Q: What is the target, and where does the binder sit on it?

A: The target is a DUF2384 domain-containing protein from the Terrabacteria group, possibly just one domain of it. The site is mostly helical and mixes hydrophobic side chains with exposed arginines. The binder is a helical miniprotein of 70 residues. Every structure here is a model, and every verdict on binding comes from a calculation on the predicted interface, not from a measurement.

Q: These are the sequences.

Target: MAQVLEALARLADAPDTRSLVAADSTYDALVRMLDRPEVLAELRPRDPLAPARLRGLRLQQEILAAEGGSCSAQALAGALGITRQAIDKRRKRGALIGLSLGRRGYAYPVWQIGLAGLERVLAELRDLDPWTQAAYMLAPNRWLDGETPLSALRGGEIERVLAAARLYGEQIAA

Starting binder: MSRSEFFFIFKAILELPEEEMAEALDELFEEILELPDEEAKTLIKLLLSEFGDNERIREFLDRVIEERRQ

Predicted complex (target, then binder):
């Protein structure tokens, strides 16, 4: 049963990441098949974290699929009219969210395209890894009266989101 | 285990049956105790920020903090 988690790791080595919807749906189906009581009962004695790991992988798949899904660096570059190399540079400096899939490369949430103020918000969250930044953007936020940061930015409330993000980022900074 | 892996595991444990949650928390206790001090401090701050309203997680983190002082 530990071999099943190894199989998921081997699937992360798939060579084509441009069609993340298709690759993600296959990966997502495998994760859902493993996240079942009868399978987990066999995994838990060897790995007590297996139920949480599989549920956590499902949560990551939800982030990848959220708000129109995710795309490759080449697809994002095409949408923005820049090079893939420029996408890589922006990702590395934290100017946009690139979600690491390990050896499968990076997935880029499409909801960030054209989102005014996003780079400034991400600067306030610089101590968070990209997966946590994406989760922040998509989750209801009590400092925004239950609205998500994504929804608030779409509504043009940039300064309101920046204030909330600054408070959140300062709580985490070491 | 990376900080994002811990983050998603803690989000997931809140959805688990009590027995599975308890087993996962016991394993996480050992994992966090093995972290370098700076990594543990940053992780604990993230978990308090995200899950500090949850009594079970707050009690768990209090245990981790106390054990690391010994």

Each design is made from the best so far, the reference, and compared with it. What does Ile9Gln do to the starting binder?

A: Ile9, in the binder's first helix, rests against the target's Arg53. With glutamine, predicted affinity is far lower. The model finds no reliable pose, so the new contacts are unknown. Isoleucine may suit the hydrocarbon stem of the arginine better than a polar amide does.

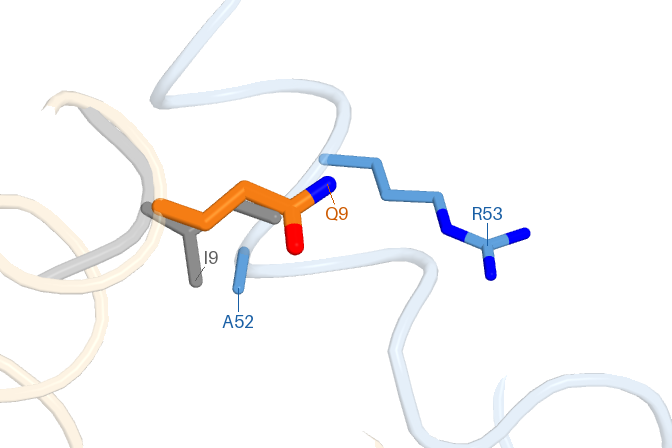
Ile9Gln beside the target's Ala52 and Arg53, with the old side chain in gray, the new one in orange and target residues in blue. Dashes in these pictures mark polar contacts in a single prediction; the discussion ignores those that don't recur across predictions.

Q: What about Ala12Gln, a turn further along that helix?

A: Ala12 lies against the target's Ala52 and Arg55. This design is strongly disfavored by the calculation, and its placement on the target is uncertain. A methyl group lets two helices approach closely, and there is probably too little room for glutamine.

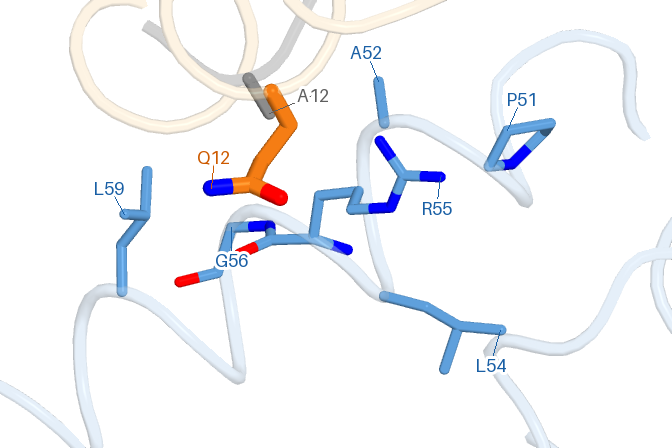
Ala12Gln laid onto the earlier design's pose, with the target's Pro51, Ala52, Leu54, Arg55, Gly56 and Leu59.

Q: How does Glu27Asp fare in the second helix?

A: Glu27 leans on the target's Leu49. The aspartate design is much less likely to bind, by the model, which cannot dock it with confidence. Aspartate keeps the charge but offers less hydrocarbon to shield it from the leucine, and it is a poorer helix former. Either could contribute.

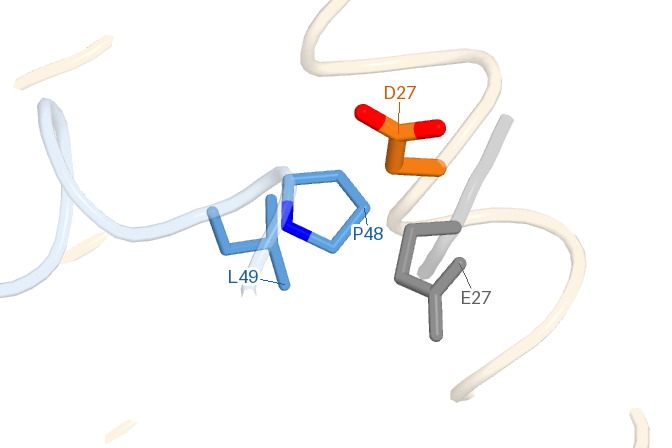
Glu27Asp near the target's Pro48 and Leu49.

Q: And Ile9Glu?

A: This replaces the isoleucine lying on the target's Arg53 with an acid. The result is expected to be a far weaker binder. No trustworthy pose emerges, so there is no evidence of a salt bridge. Taken with the glutamine result, this suggests that position 9 needs a nonpolar surface, even next to a positive charge.

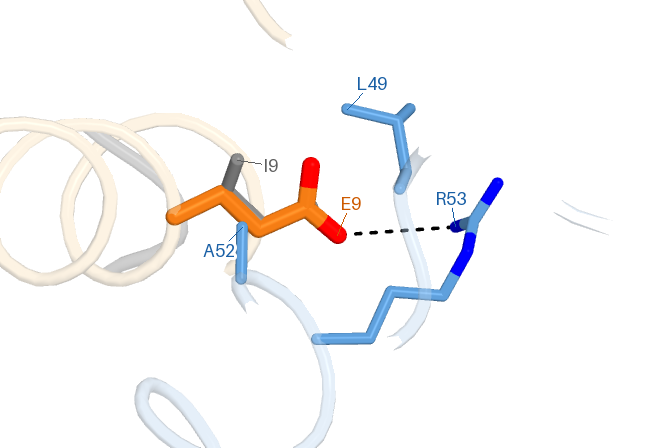
Ile9Glu with the target's Leu49, Ala52 and Arg53.

Q: What happens with Glu50Thr, in the third helix?

A: Glu50 lies against the target's Tyr168 and hydrogen bonds to it. Threonine is favored by the calculation, and this design becomes the reference. Thr50 keeps the hydrogen bond with a shorter, neutral side chain. Elsewhere, the binder's Lys11 now meets the target's Leu59 and its Glu20 meets Pro51, while its Arg3 loses a hydrogen bond to the backbone of the target's Asp127. The gain may come from a small shift in seating, or from no longer holding a charge against an aromatic ring.

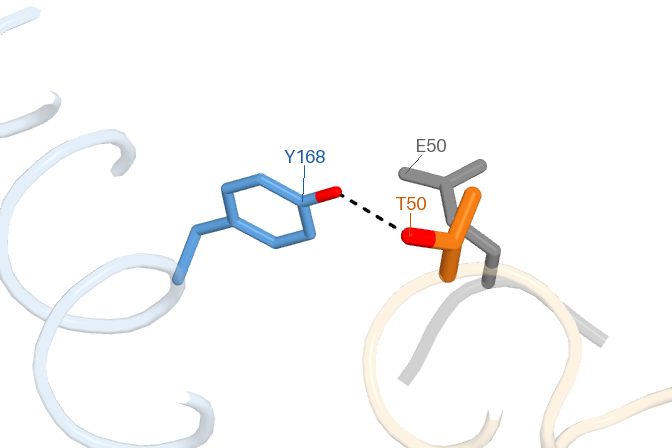
Glu50Thr next to the target's Tyr168.

Q: With Thr50 in place, what does Lys45Leu do?

A: Lys45, also in the third helix, lies along the target's Ile172 and Ala174 and hydrogen bonds to the backbone of Ala174, the last residue of the chain shown. Predicted affinity is much lower with leucine, and the pose is too uncertain to read. Lysine offers both a nonpolar stem and a polar tip. Leucine has neither its reach nor a side chain able to make that hydrogen bond, which may explain the drop.

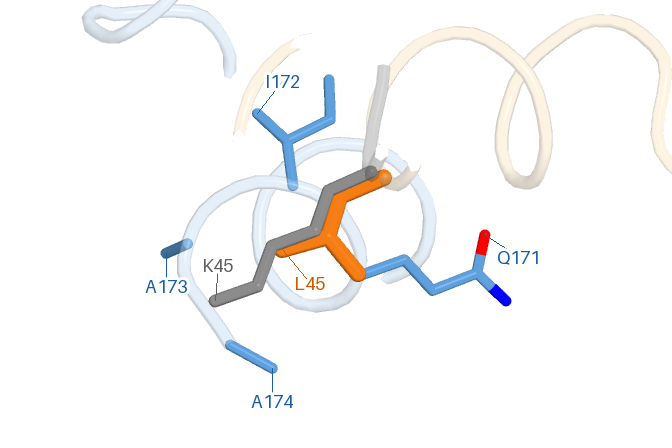
Lys45Leu beside the target's Gln171, Ile172, Ala173 and Ala174.

Q: What is the effect of Phe8Met?

A: Phe8, in the first helix, nestles among the target's Leu59, Gln60, Ile63 and Trp131. The methionine design is far inferior by the score. Met8 still touches Leu59 and Gln60 but no longer Ile63 or Trp131, and the binder's Ser49 loses contact with the target's Tyr168. A slim, flexible chain apparently fills this hollow less well than a broad ring.

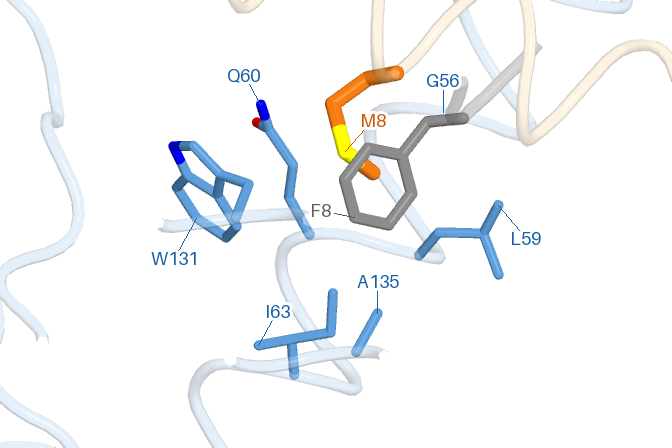
Phe8Met among the target's Gly56, Leu59, Gln60, Ile63, Trp131 and Ala135.

Q: How about Glu27Ala?

A: The reference still has glutamate here, against the target's Leu49. With alanine, it is expected to be a stronger binder, so the reference now carries Glu27Ala/Glu50Thr. Ala27 touches Pro48 as well as Leu49. Since aspartate is also shorter than glutamate and fares badly, size alone is not the explanation. More likely, this nonpolar patch prefers an uncharged neighbor, and alanine also supports the helix.

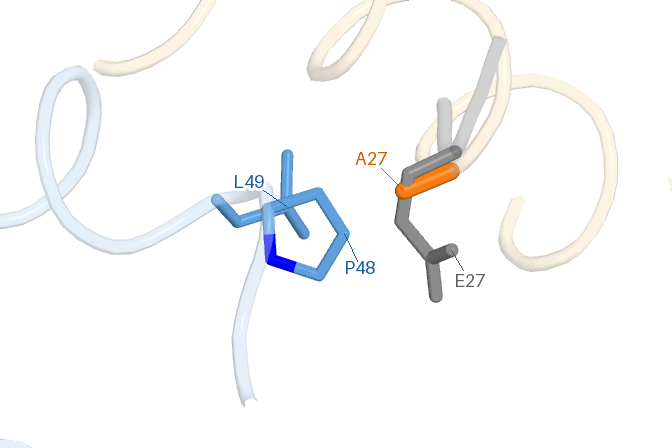
Glu27Ala with the target's Pro48 and Leu49.

Q: What does the model make of Thr50Tyr?

A: Thr50 sits against the target's Tyr168 and hydrogen bonds to it. The calculation disfavors tyrosine by a wide margin. Tyr50 only grazes the target's Ala135, Tyr136, Ala139 and Tyr168, the hydrogen bond is gone, and the binder's Glu20 slips off the target's Pro51. Glutamate and threonine can both make that bond, whereas the bulky ring probably cannot settle with its hydroxyl in the right place.

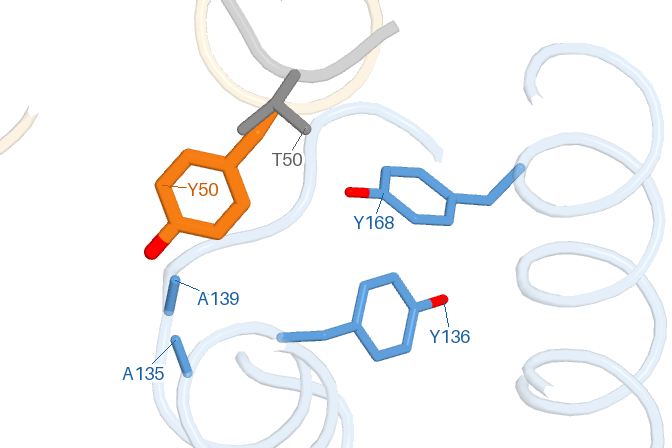
Thr50Tyr near the target's Ala135, Tyr136, Ala139 and Tyr168.

Q: And Glu15Gly, at the end of the first helix?

A: In the reference, Glu15 lies along the target's Arg55 and forms a salt bridge with it. Glycine makes the design less likely to bind, by the model, a clear but not drastic drop. Only a backbone hydrogen bond links Gly15 to Arg55. Losing the charge pair is the likely cause, and glycine may also loosen the helix end.

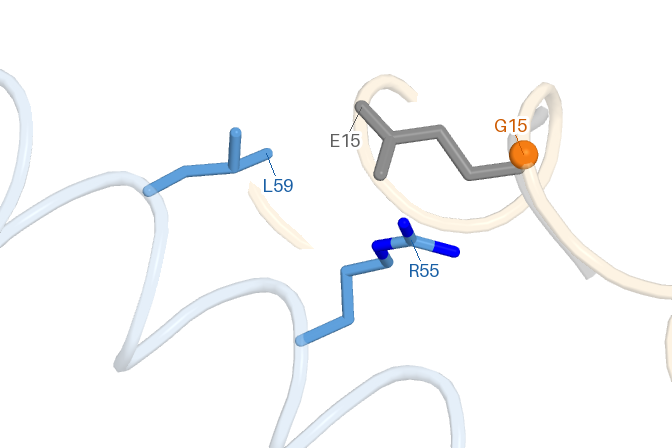
Glu15Gly with the target's Arg55 and Leu59.

Q: What comes of Lys11Ile?

A: Lys11, in the first helix, rests on the target's Leu59. Predicted affinity falls sharply with isoleucine. Ile11 still touches Leu59, but the binder's Leu16 loses the target's Ala52, and its Glu20 loses Pro51. The local contact does not explain the result. Perhaps the stiff, branched side chain nudges the helix out of position.

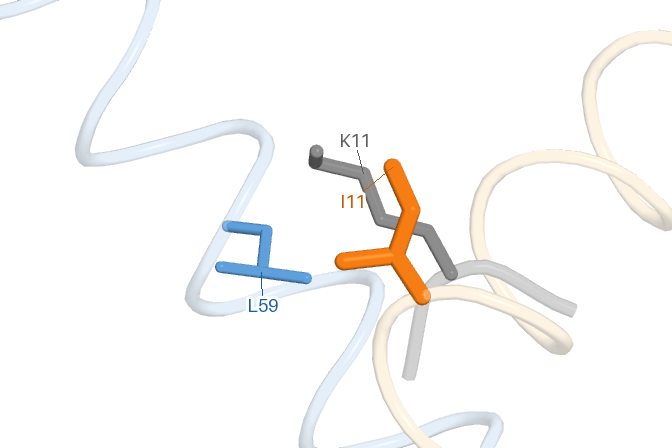
Lys11Ile against the target's Leu59.

Q: How does Phe8Leu compare with the reference?

A: It replaces the ring that contacts the target's Leu59, Gln60, Ile63 and Trp131. The design is expected to be a much weaker binder. Of those partners, Leu8 keeps only Gln60. The binder's Ser4 gains contact with Trp131, while its Ser49 comes away from the target's Tyr168. As with methionine, being hydrophobic seems insufficient without the size and shape of phenylalanine.

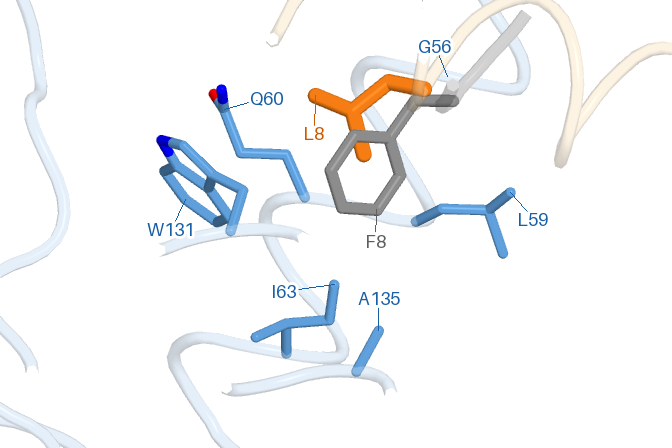
Phe8Leu among the target's Gly56, Leu59, Gln60, Ile63, Trp131 and Ala135.

Q: What about its neighbor, with Phe7Leu?

A: Phe7 covers the target's Thr132 and Ala135. By the score, the leucine design is greatly inferior, and the model gives it no dependable pose. Those small target side chains plausibly leave a shallow surface that a flat ring can cover and leucine cannot.

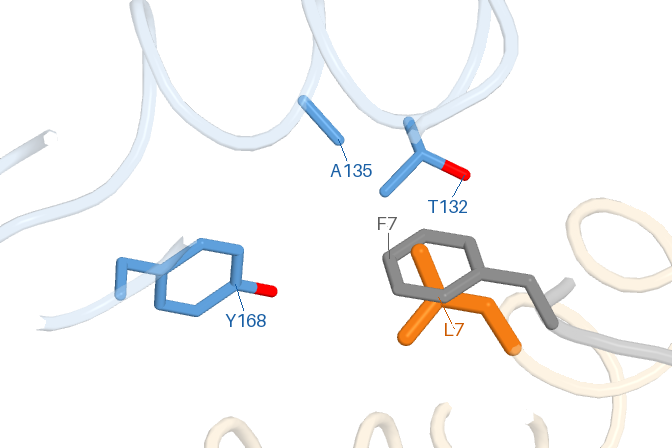
Phe7Leu with the target's Thr132, Ala135 and Tyr168.

Q: What does Ser4Val do, near the start of the first helix?

A: Ser4 only brushes the target's Asp129 and Trp131. The valine design is more likely to bind, by the model, and the mutation joins the other two in the reference. Val4 sits firmly against both residues. Its methyl groups probably fill a gap beside the tryptophan ring, extending the nonpolar contact made by the binder's Phe8.

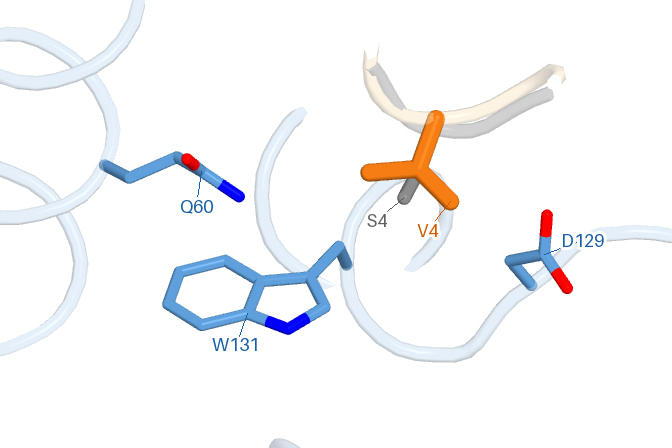
Ser4Val beside the target's Gln60, Asp129 and Trp131.

Q: And Glu19Asp, in the second helix?

A: Glu19 forms a salt bridge with the target's Arg44. Predicted affinity is about the same with aspartate, so the reference stays as it is. Asp19 keeps the salt bridge, although the binder's Lys45 loses its hydrogen bond to the backbone of the target's Ala174. The flexible arginine can presumably accommodate either acid.

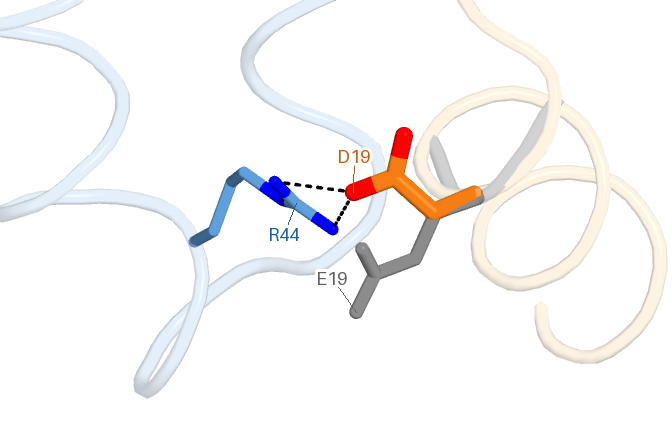
Glu19Asp next to the target's Arg44.

Q: Which design is best overall?

A: It is Ser4Val/Glu27Ala/Glu50Thr, which has a confidently predicted interface and is expected to be a far stronger binder than the starting design.

Final binder: MSRVEFFFIFKAILELPEEEMAEALDALFEEILELPDEEAKTLIKLLLSTFGDNERIREFLDRVIEERRQ

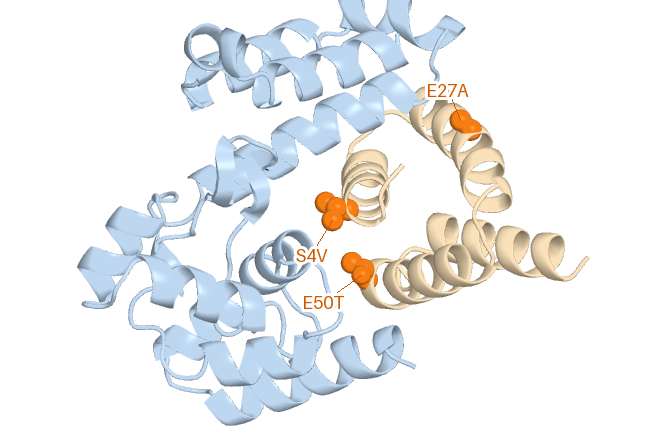
The final complex, with the target in pale blue, the binder in pale orange and the side chains that differ from the start as orange spheres.

Q: What does this target want from a binder?

A: The predictions favor a closely fitted, largely nonpolar face on the first helix. It has phenylalanine at binder position 8 in the hollow by the target's Leu59, Ile63 and Trp131, phenylalanine at 7 over Thr132 and Ala135, and valine at 4 against Trp131. Isoleucine at 9 and a small alanine at 12 fit against the target's Ala52 and its neighboring arginines, and lysine is preferred to isoleucine at 11.

Around that face, they favor alanine at 27 by the target's Pro48 and Leu49, threonine at 50 to hydrogen bond with Tyr168, and lysine at 45 reaching the end of the target chain. Glutamate at 15 pairs with the target's Arg55, and either acid at 19 pairs with Arg44. The binder's Glu20 and Glu23 also form salt bridges with Arg44, and its Asp53 with Arg142, though no mutation tests them.

The predictions argue against swapping either phenylalanine for a smaller aliphatic side chain, putting polar groups at 9, or adding bulk at 12 or 50. They also disfavor an acid at 27, especially aspartate, and giving up the charged side chain at 15 or 45.